The target is a phage head morphogenesis domain-containing protein: MSREVREFVCRSFSSSPVAMDASPVALLRAGLKALASRWAEAFSDAAESLAGDFCARSGASGDRSLQAALRKEGMAVEFQITPAMQEVQQAIVAENVALIKSIPQQYFTRIESLVMESVTRGGDLQTLSERLSHQFNVTARRAQFIARDQTRKATSALSAARQQSVGIEEGEWLHSGGGNKPRPGHVKAGKEKRRFRLSKGCLIDGEYIMPGQLINCGCSWRPVIPF

The starting design is a 78-residue minibinder: NDFDDDDDEDEEEEDEDESHEEPVEKIKKKAEKIMKKLVEEDDDDDDDNGVAGDLLRVLLPLIMKMFIDILKFILSFL

Co-folded model of the target and the binder:
Amino acid sequence: MSREVREFVCRSFSSSPVAMDASPVALLRAGLKALASRWAEAFSDAAESLAGDFCARSGASGDRSLQAALRKEGMAVEFQITPAMQEVQQAIVAENVALIKSIPQQYFTRIESLVMESVTRGGDLQTLSERLSHQFNVTARRAQFIARDQTRKATSALSAARQQSVGIEEGEWLHSGGGNKPRPGHVKAGKEKRRFRLSKGCLIDGEYIMPGQLINCGCSWRPVIPF
Amino acid sequence: NDFDDDDDEDEEEEDEDESHEEPVEKIKKKAEKIMKKLVEEDDDDDDDNGVAGDLLRVLLPLIMKMFIDILKFILSFL
């Protein structure tokens, strides 16, 4: 196993001047950088497809909800893609790609620091292993946060574009009632059933925002059907 | 801000198995428990028809493979 790992490092630096007789610390540092590069590429290669599928599914979810709401009003509407929808989709995909690609970047930045600190201070293996496991938990929870927050933002943006495409111009703010620290302005907007224009957003605390736009916002809206 | 750095670590019971010569497999088991917990937490949020949970189900195995790759590499030097 140790021999295989050293062979991996050497192959990863085949275009590099790193020699096989380099110190163990130098080999460790070089290998971490090689792993960082490989995993950055792996996440980059996956990111476009993952973000594209995510965007399509978030849009389909919002479309099903809108169709259900319209059917309760006695309307059956077929949806078609619009240029405005395509622009929203492109923005969502780009943001999601950037966030997915950031996962290995942030993880390896922290791991390299922890490992070099441990090696230079003579830290014991058990302590390092516990710190590495902790960093896995932090990174995994960040991925969970990304998935939830991005889904809420994408659903909000795609639903707004869809509703406008079928002639809905206003929404009524719905506060989710959840979250650890609900924003007082959002709670108030929900209690007031505050109406707002979808193209502009809702005025809350001096800013025009959409439900679900701000980080960790679980709010939504009820479309105001004008027909 | 709303990053999860202040999330609690509720994985603490290592006291019953005092095998201090732990292989990579013990650390891998702890990581797998964390992954299951996170997926189960997202399964309770169904208002998005499982979109967030499905994205997480793809991301977590990649992160796990990355973690194990790193762990095996580092432990071979120590």

The site is a long, mostly helical surface. The binder's second helix follows a hydrophobic stretch that includes target Leu28, Trp39, Phe43 and Phe54, while its first helix meets target Phe136 and a polar edge bearing Arg141, Gln144 and Arg148. All structures and effects described here come from computation, not from experiment. Each variant is compared with the baseline, the best design up to that point.

The first variant combines I34L and F67I, and predicted affinity is essentially unchanged. In the binder's first helix, Leu34 touches target Phe136 and Asn137 just as isoleucine does. In the second, Ile67 keeps target Leu132 and Phe136 and trades Ser133 for Tyr107, so an aromatic ring seems dispensable here. The starting design remains the baseline.

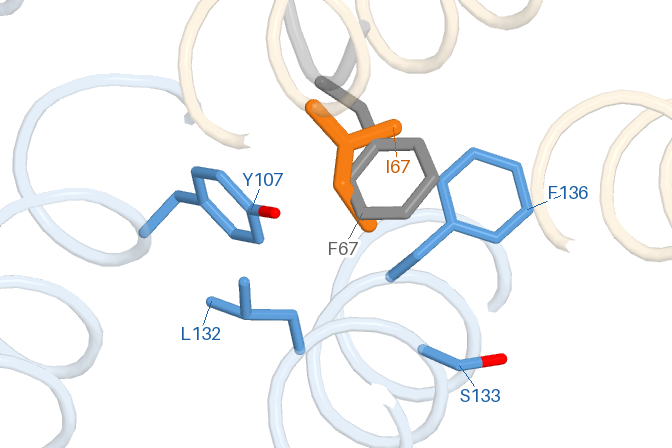
F67I beside target Tyr107, Leu132, Ser133 and Phe136, with the old side chain in gray, the new one in orange and target residues in blue. The close-ups each come from a single predicted structure, whose polar contacts are dashed; some don't hold up in repeat predictions, and the text doesn't count them.

With N49W and V51A, the design underperforms in silico. Binder Asn49, in the loop between the helices, hydrogen-bonds to target Ser61, whereas tryptophan leans against target Arg148. Nearby, binder Ala51 still meets target Phe54 and Arg57 but lacks valine's contact with Thr151. Either loss could be responsible, and both replacements are dropped.

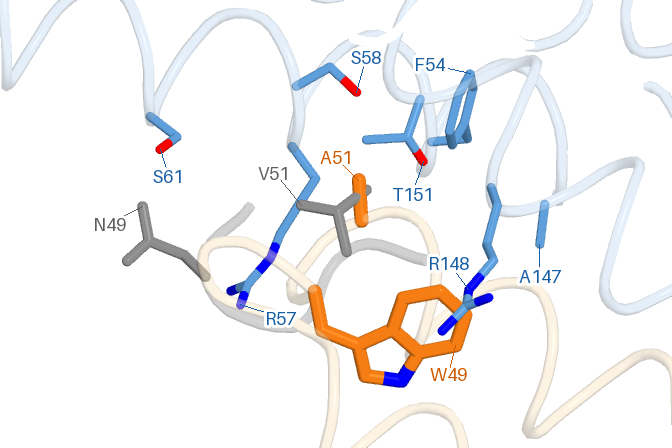
V51A and N49W among target Phe54, Arg57, Ser61, Arg148 and Thr151.

Pairing D45F with L55F makes no appreciable difference to predicted binding. Binder loop residue 45 gives up a salt bridge with target Arg152 and rests against Arg148. On the second helix, Phe55 retains target Phe54 and Ala147 and reaches Ile100, but binder Leu59 loses that same residue. The larger ring may simply redistribute packing, and the baseline stands.

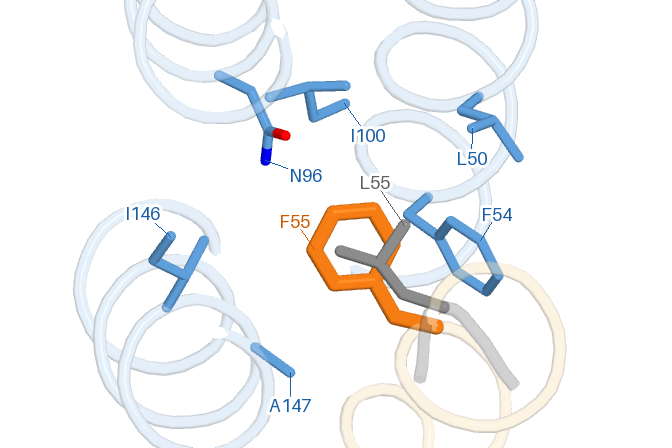
L55F with target Leu50, Phe54, Ile100 and Ala147.

The variant carrying L60N and F73M performs on a par with the baseline in silico. Both positions lie in the binder's second helix. Asn60 loses leucine's contact with target Ala140, while flexible, nonpolar Met73 covers target Leu28, Gly31, Leu32 and Leu35 as phenylalanine does. Neither replacement is kept.

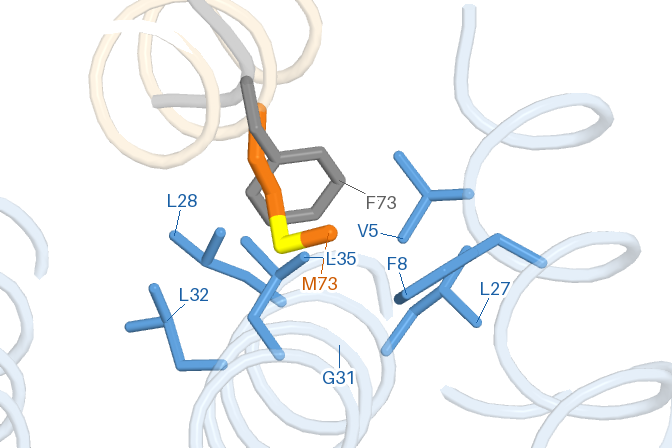
F73M against target Leu28, Gly31, Leu32 and Leu35.

After D7V and N49Q, predicted affinity stays level. Binder loop position 7 has no lasting contact with the target in either form. Binder Gln49 loses the hydrogen bond to target Ser61 and only grazes that area, which suggests that the bond matters little and that its loss alone does not explain the N49W and V51A result. The baseline is unchanged.

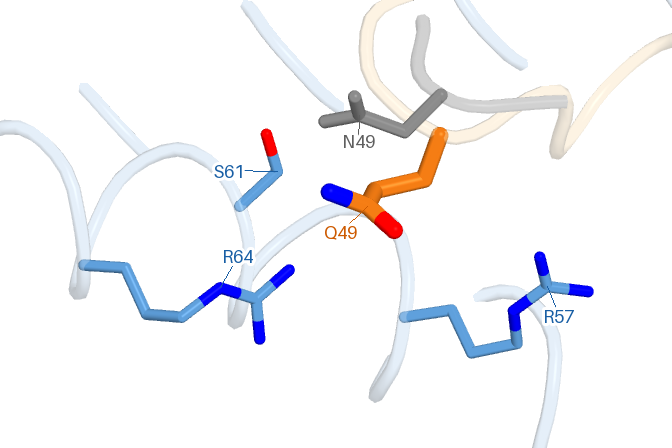
N49Q near target Arg57, Ser61 and Arg64.

Together, V51I and D54N leave predicted binding about where it was. Early in the binder's second helix, Ile51 preserves valine's contacts with target Phe54, Arg57 and Thr151. Neutral Asn54 stays against target Arg57 without aspartate's salt bridge, so that charge pair appears to contribute little. The variant is set aside.

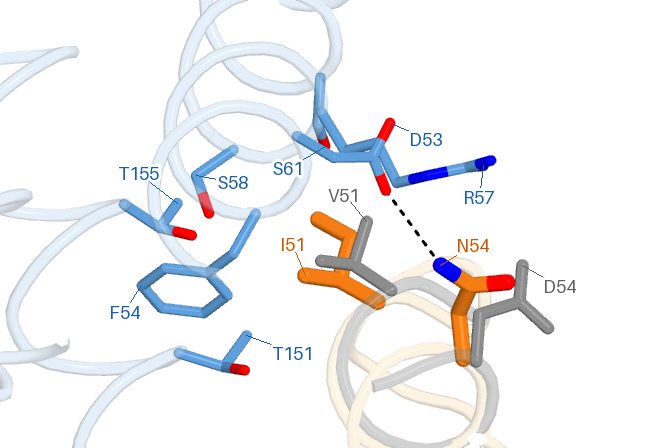
V51I and D54N beside target Phe54, Arg57 and Thr151.

Next come F3I and D69E, which match the baseline in silico. Binder loop residue 3 does not engage the target steadily before or after. On the second helix, the longer Glu69 keeps the hydrogen bond to target Trp39, reaches Leu35 and forms a salt bridge with Arg38. These added contacts bring no evident benefit, and the pair is not adopted.

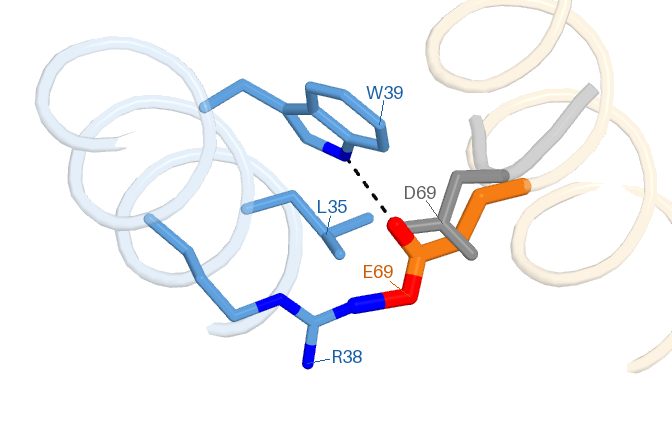
D69E with target Leu35, Arg38 and Trp39.

L56N with L62V is predicted to diminish binding. In the binder's second helix, Leu56 lies against target Ala143 and Gln144, but asparagine retains only Gln144. Binder Val62 still touches target Phe43, though its neighbor Ile63 no longer does, and binder Leu59 loses target Ile100. A polar group and a shorter side chain together plausibly loosen this hydrophobic face. Both are discarded.

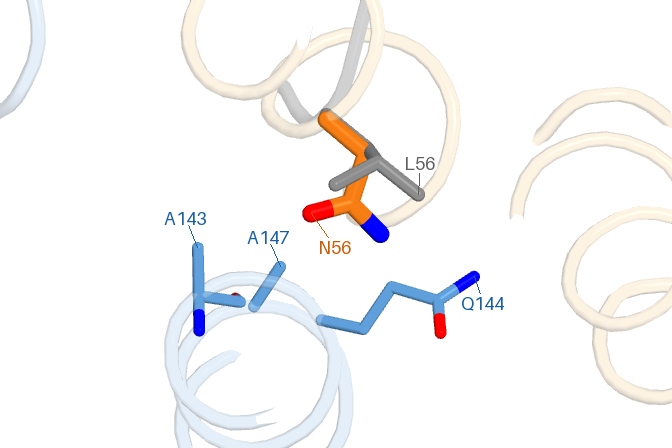
L56N next to target Ala143, Gln144 and Ala147.

Introducing F3L and K65F has little effect on predicted affinity. Binder position 3 again finds no stable partner. On the second helix, Phe65 lies against target Trp39, as lysine already does, presumably through its hydrocarbon stem. The starting design is still the baseline.

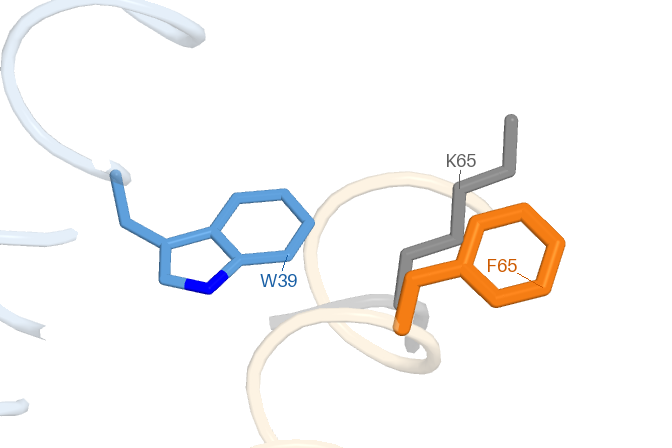
K65F beside target Trp39.

With I27Q and F77I, predicted affinity increases. In the binder's first helix, Ile27 only brushes target Ser129 and Ser133, whereas glutamine's amide hydrogen-bonds to Ser133. At the end of the second helix, Ile77 keeps target Leu28 but gives up phenylalanine's contacts with Val5 and Leu27. Elsewhere, binder Leu71 gains target Ser129. The new bond, an easier fit for the smaller side chain, or both could explain the gain. This variant becomes the baseline.

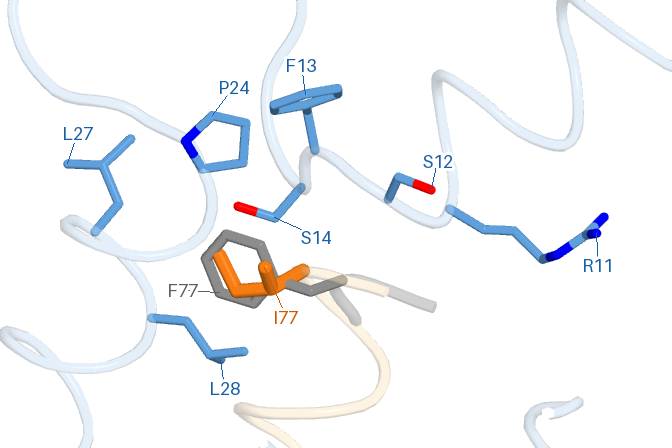
F77I near target Pro24, Leu27 and Leu28.

Adding M64W and S76L yields a variant that underperforms in silico. On the binder's second helix, Trp64 meets target Phe136 as methionine does, and Leu76 only skims target Met1, where serine has no regular partner. Meanwhile binder Leu71, Ile74 and Leu78 lose target Ser129, Leu132 and Leu28, respectively. The added bulk may unseat this end of the helix, and neither replacement is retained.

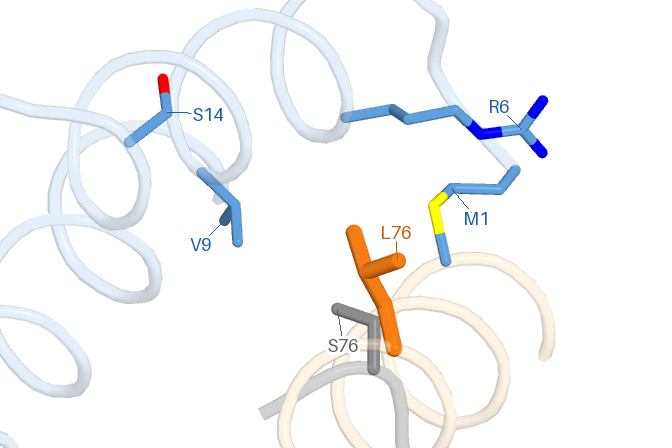
S76L with target Met1, Arg6, Val9 and Ser14.

V51I returns alongside D54K, and predicted binding holds steady. Binder Ile51 again reproduces valine's contacts. Binder Lys54 exchanges the salt bridge with target Arg57 for one with target Asp53, while sitting near the arginine's like charge. Attraction and repulsion may roughly offset each other, and the baseline stays.

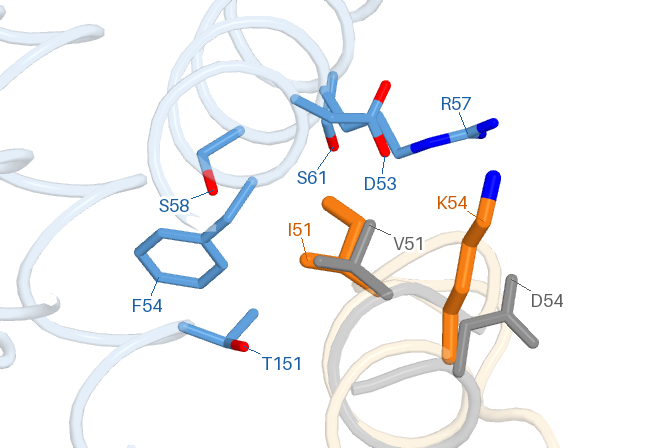
V51I and D54K among target Asp53, Phe54, Arg57 and Thr151.

The combination of D42A and I77V outperforms the baseline in silico. At the end of the binder's first helix, Ala42 rests against target Arg148 in place of aspartate's salt bridge, and binder Ala52 and Leu56 gain target Arg148 and Ala147, respectively. Binder Val77, though smaller than isoleucine, adds target Val5 and Pro24 to its contact with Leu28. Smaller side chains may let the helices settle closer, although the two contributions cannot be separated. Both carry forward into the new baseline.

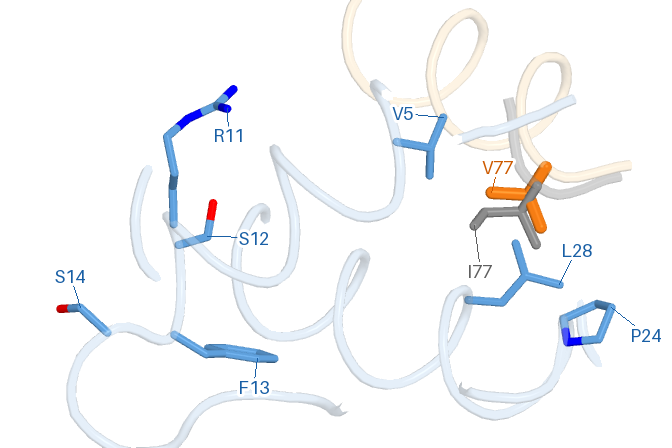
I77V near target Val5, Pro24 and Leu28.

When D45F and D69E are combined, predicted affinity decreases. Binder Asp45 now forms a salt bridge with target Arg148; phenylalanine substitutes uncharged contacts with Arg148 and Arg152, and binder Ala42 loses its hold on Arg148. Binder Glu69 again reaches target Leu35 and Arg38, keeping the hydrogen bond to Trp39 but not the packing against it. Each replacement was tolerated earlier in a different pairing, so context seems to matter: perhaps Asp45 counts for more once Asp42 is gone. The baseline is retained.

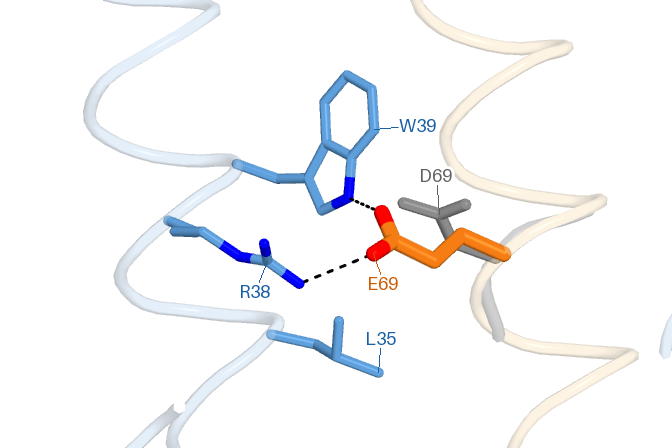
D69E alongside target Leu35, Arg38 and Trp39.

A variant with Q27I and L55F comes out even with the baseline in silico. Binder Ile27 forfeits the hydrogen bond to target Ser133, while binder Phe55 adds target Phe54 and Ile100, again taking the latter from binder Leu59. Either the hydrogen bond is worth little or the extra packing compensates for it. Neither replacement is taken up.

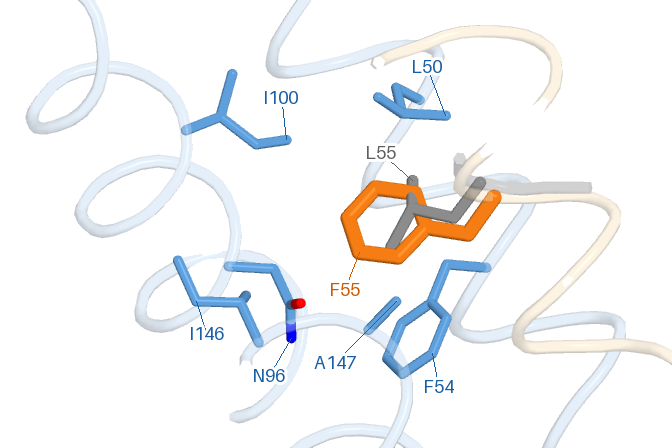
L55F among target Leu50, Phe54, Ile100 and Ala147.

The best design overall carries I27Q, D42A and F77V relative to the start, which it far outperforms in silico, and its interface is predicted with confidence: NDFDDDDDEDEEEEDEDESHEEPVEKQKKKAEKIMKKLVEEADDDDDDNGVAGDLLRVLLPLIMKMFIDILKFILSVL

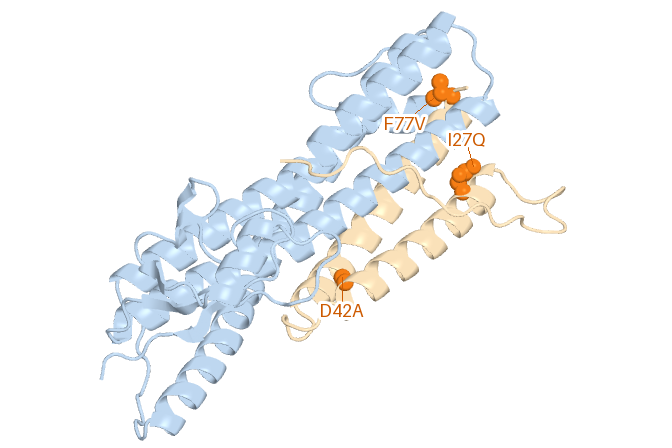
The final complex, with the target in pale blue, the binder in pale orange and side chains that differ from the start as orange spheres.

For this target, the predictions favor a long hydrophobic helical face. Binder Leu55, Leu56, Leu59, Leu62, Ile63, Met66, Ile70 and Phe73 carry much of the modelled interface, while Ala31, Met35 and Phe67 gather around target Phe136. Nonpolar alternatives appear acceptable at binder positions 34, 55, 67 and 73, and valine or isoleucine suits position 51. Charge at binder position 54 seems unimportant.

Toward the edges, the predictions favor a compact hydrophobic residue at binder position 77, and alanine at 42 with aspartate at 45 facing target Arg148. Glutamine at binder position 27 suits target Ser133, though it may not be essential. Because replacements came in pairs, the warnings also apply to pairs: avoid N49W with V51A around the loop, the more polar and smaller L56N with L62V in the central face, the bulkier M64W with S76L, and D45F with D69E in a binder that carries Ala42.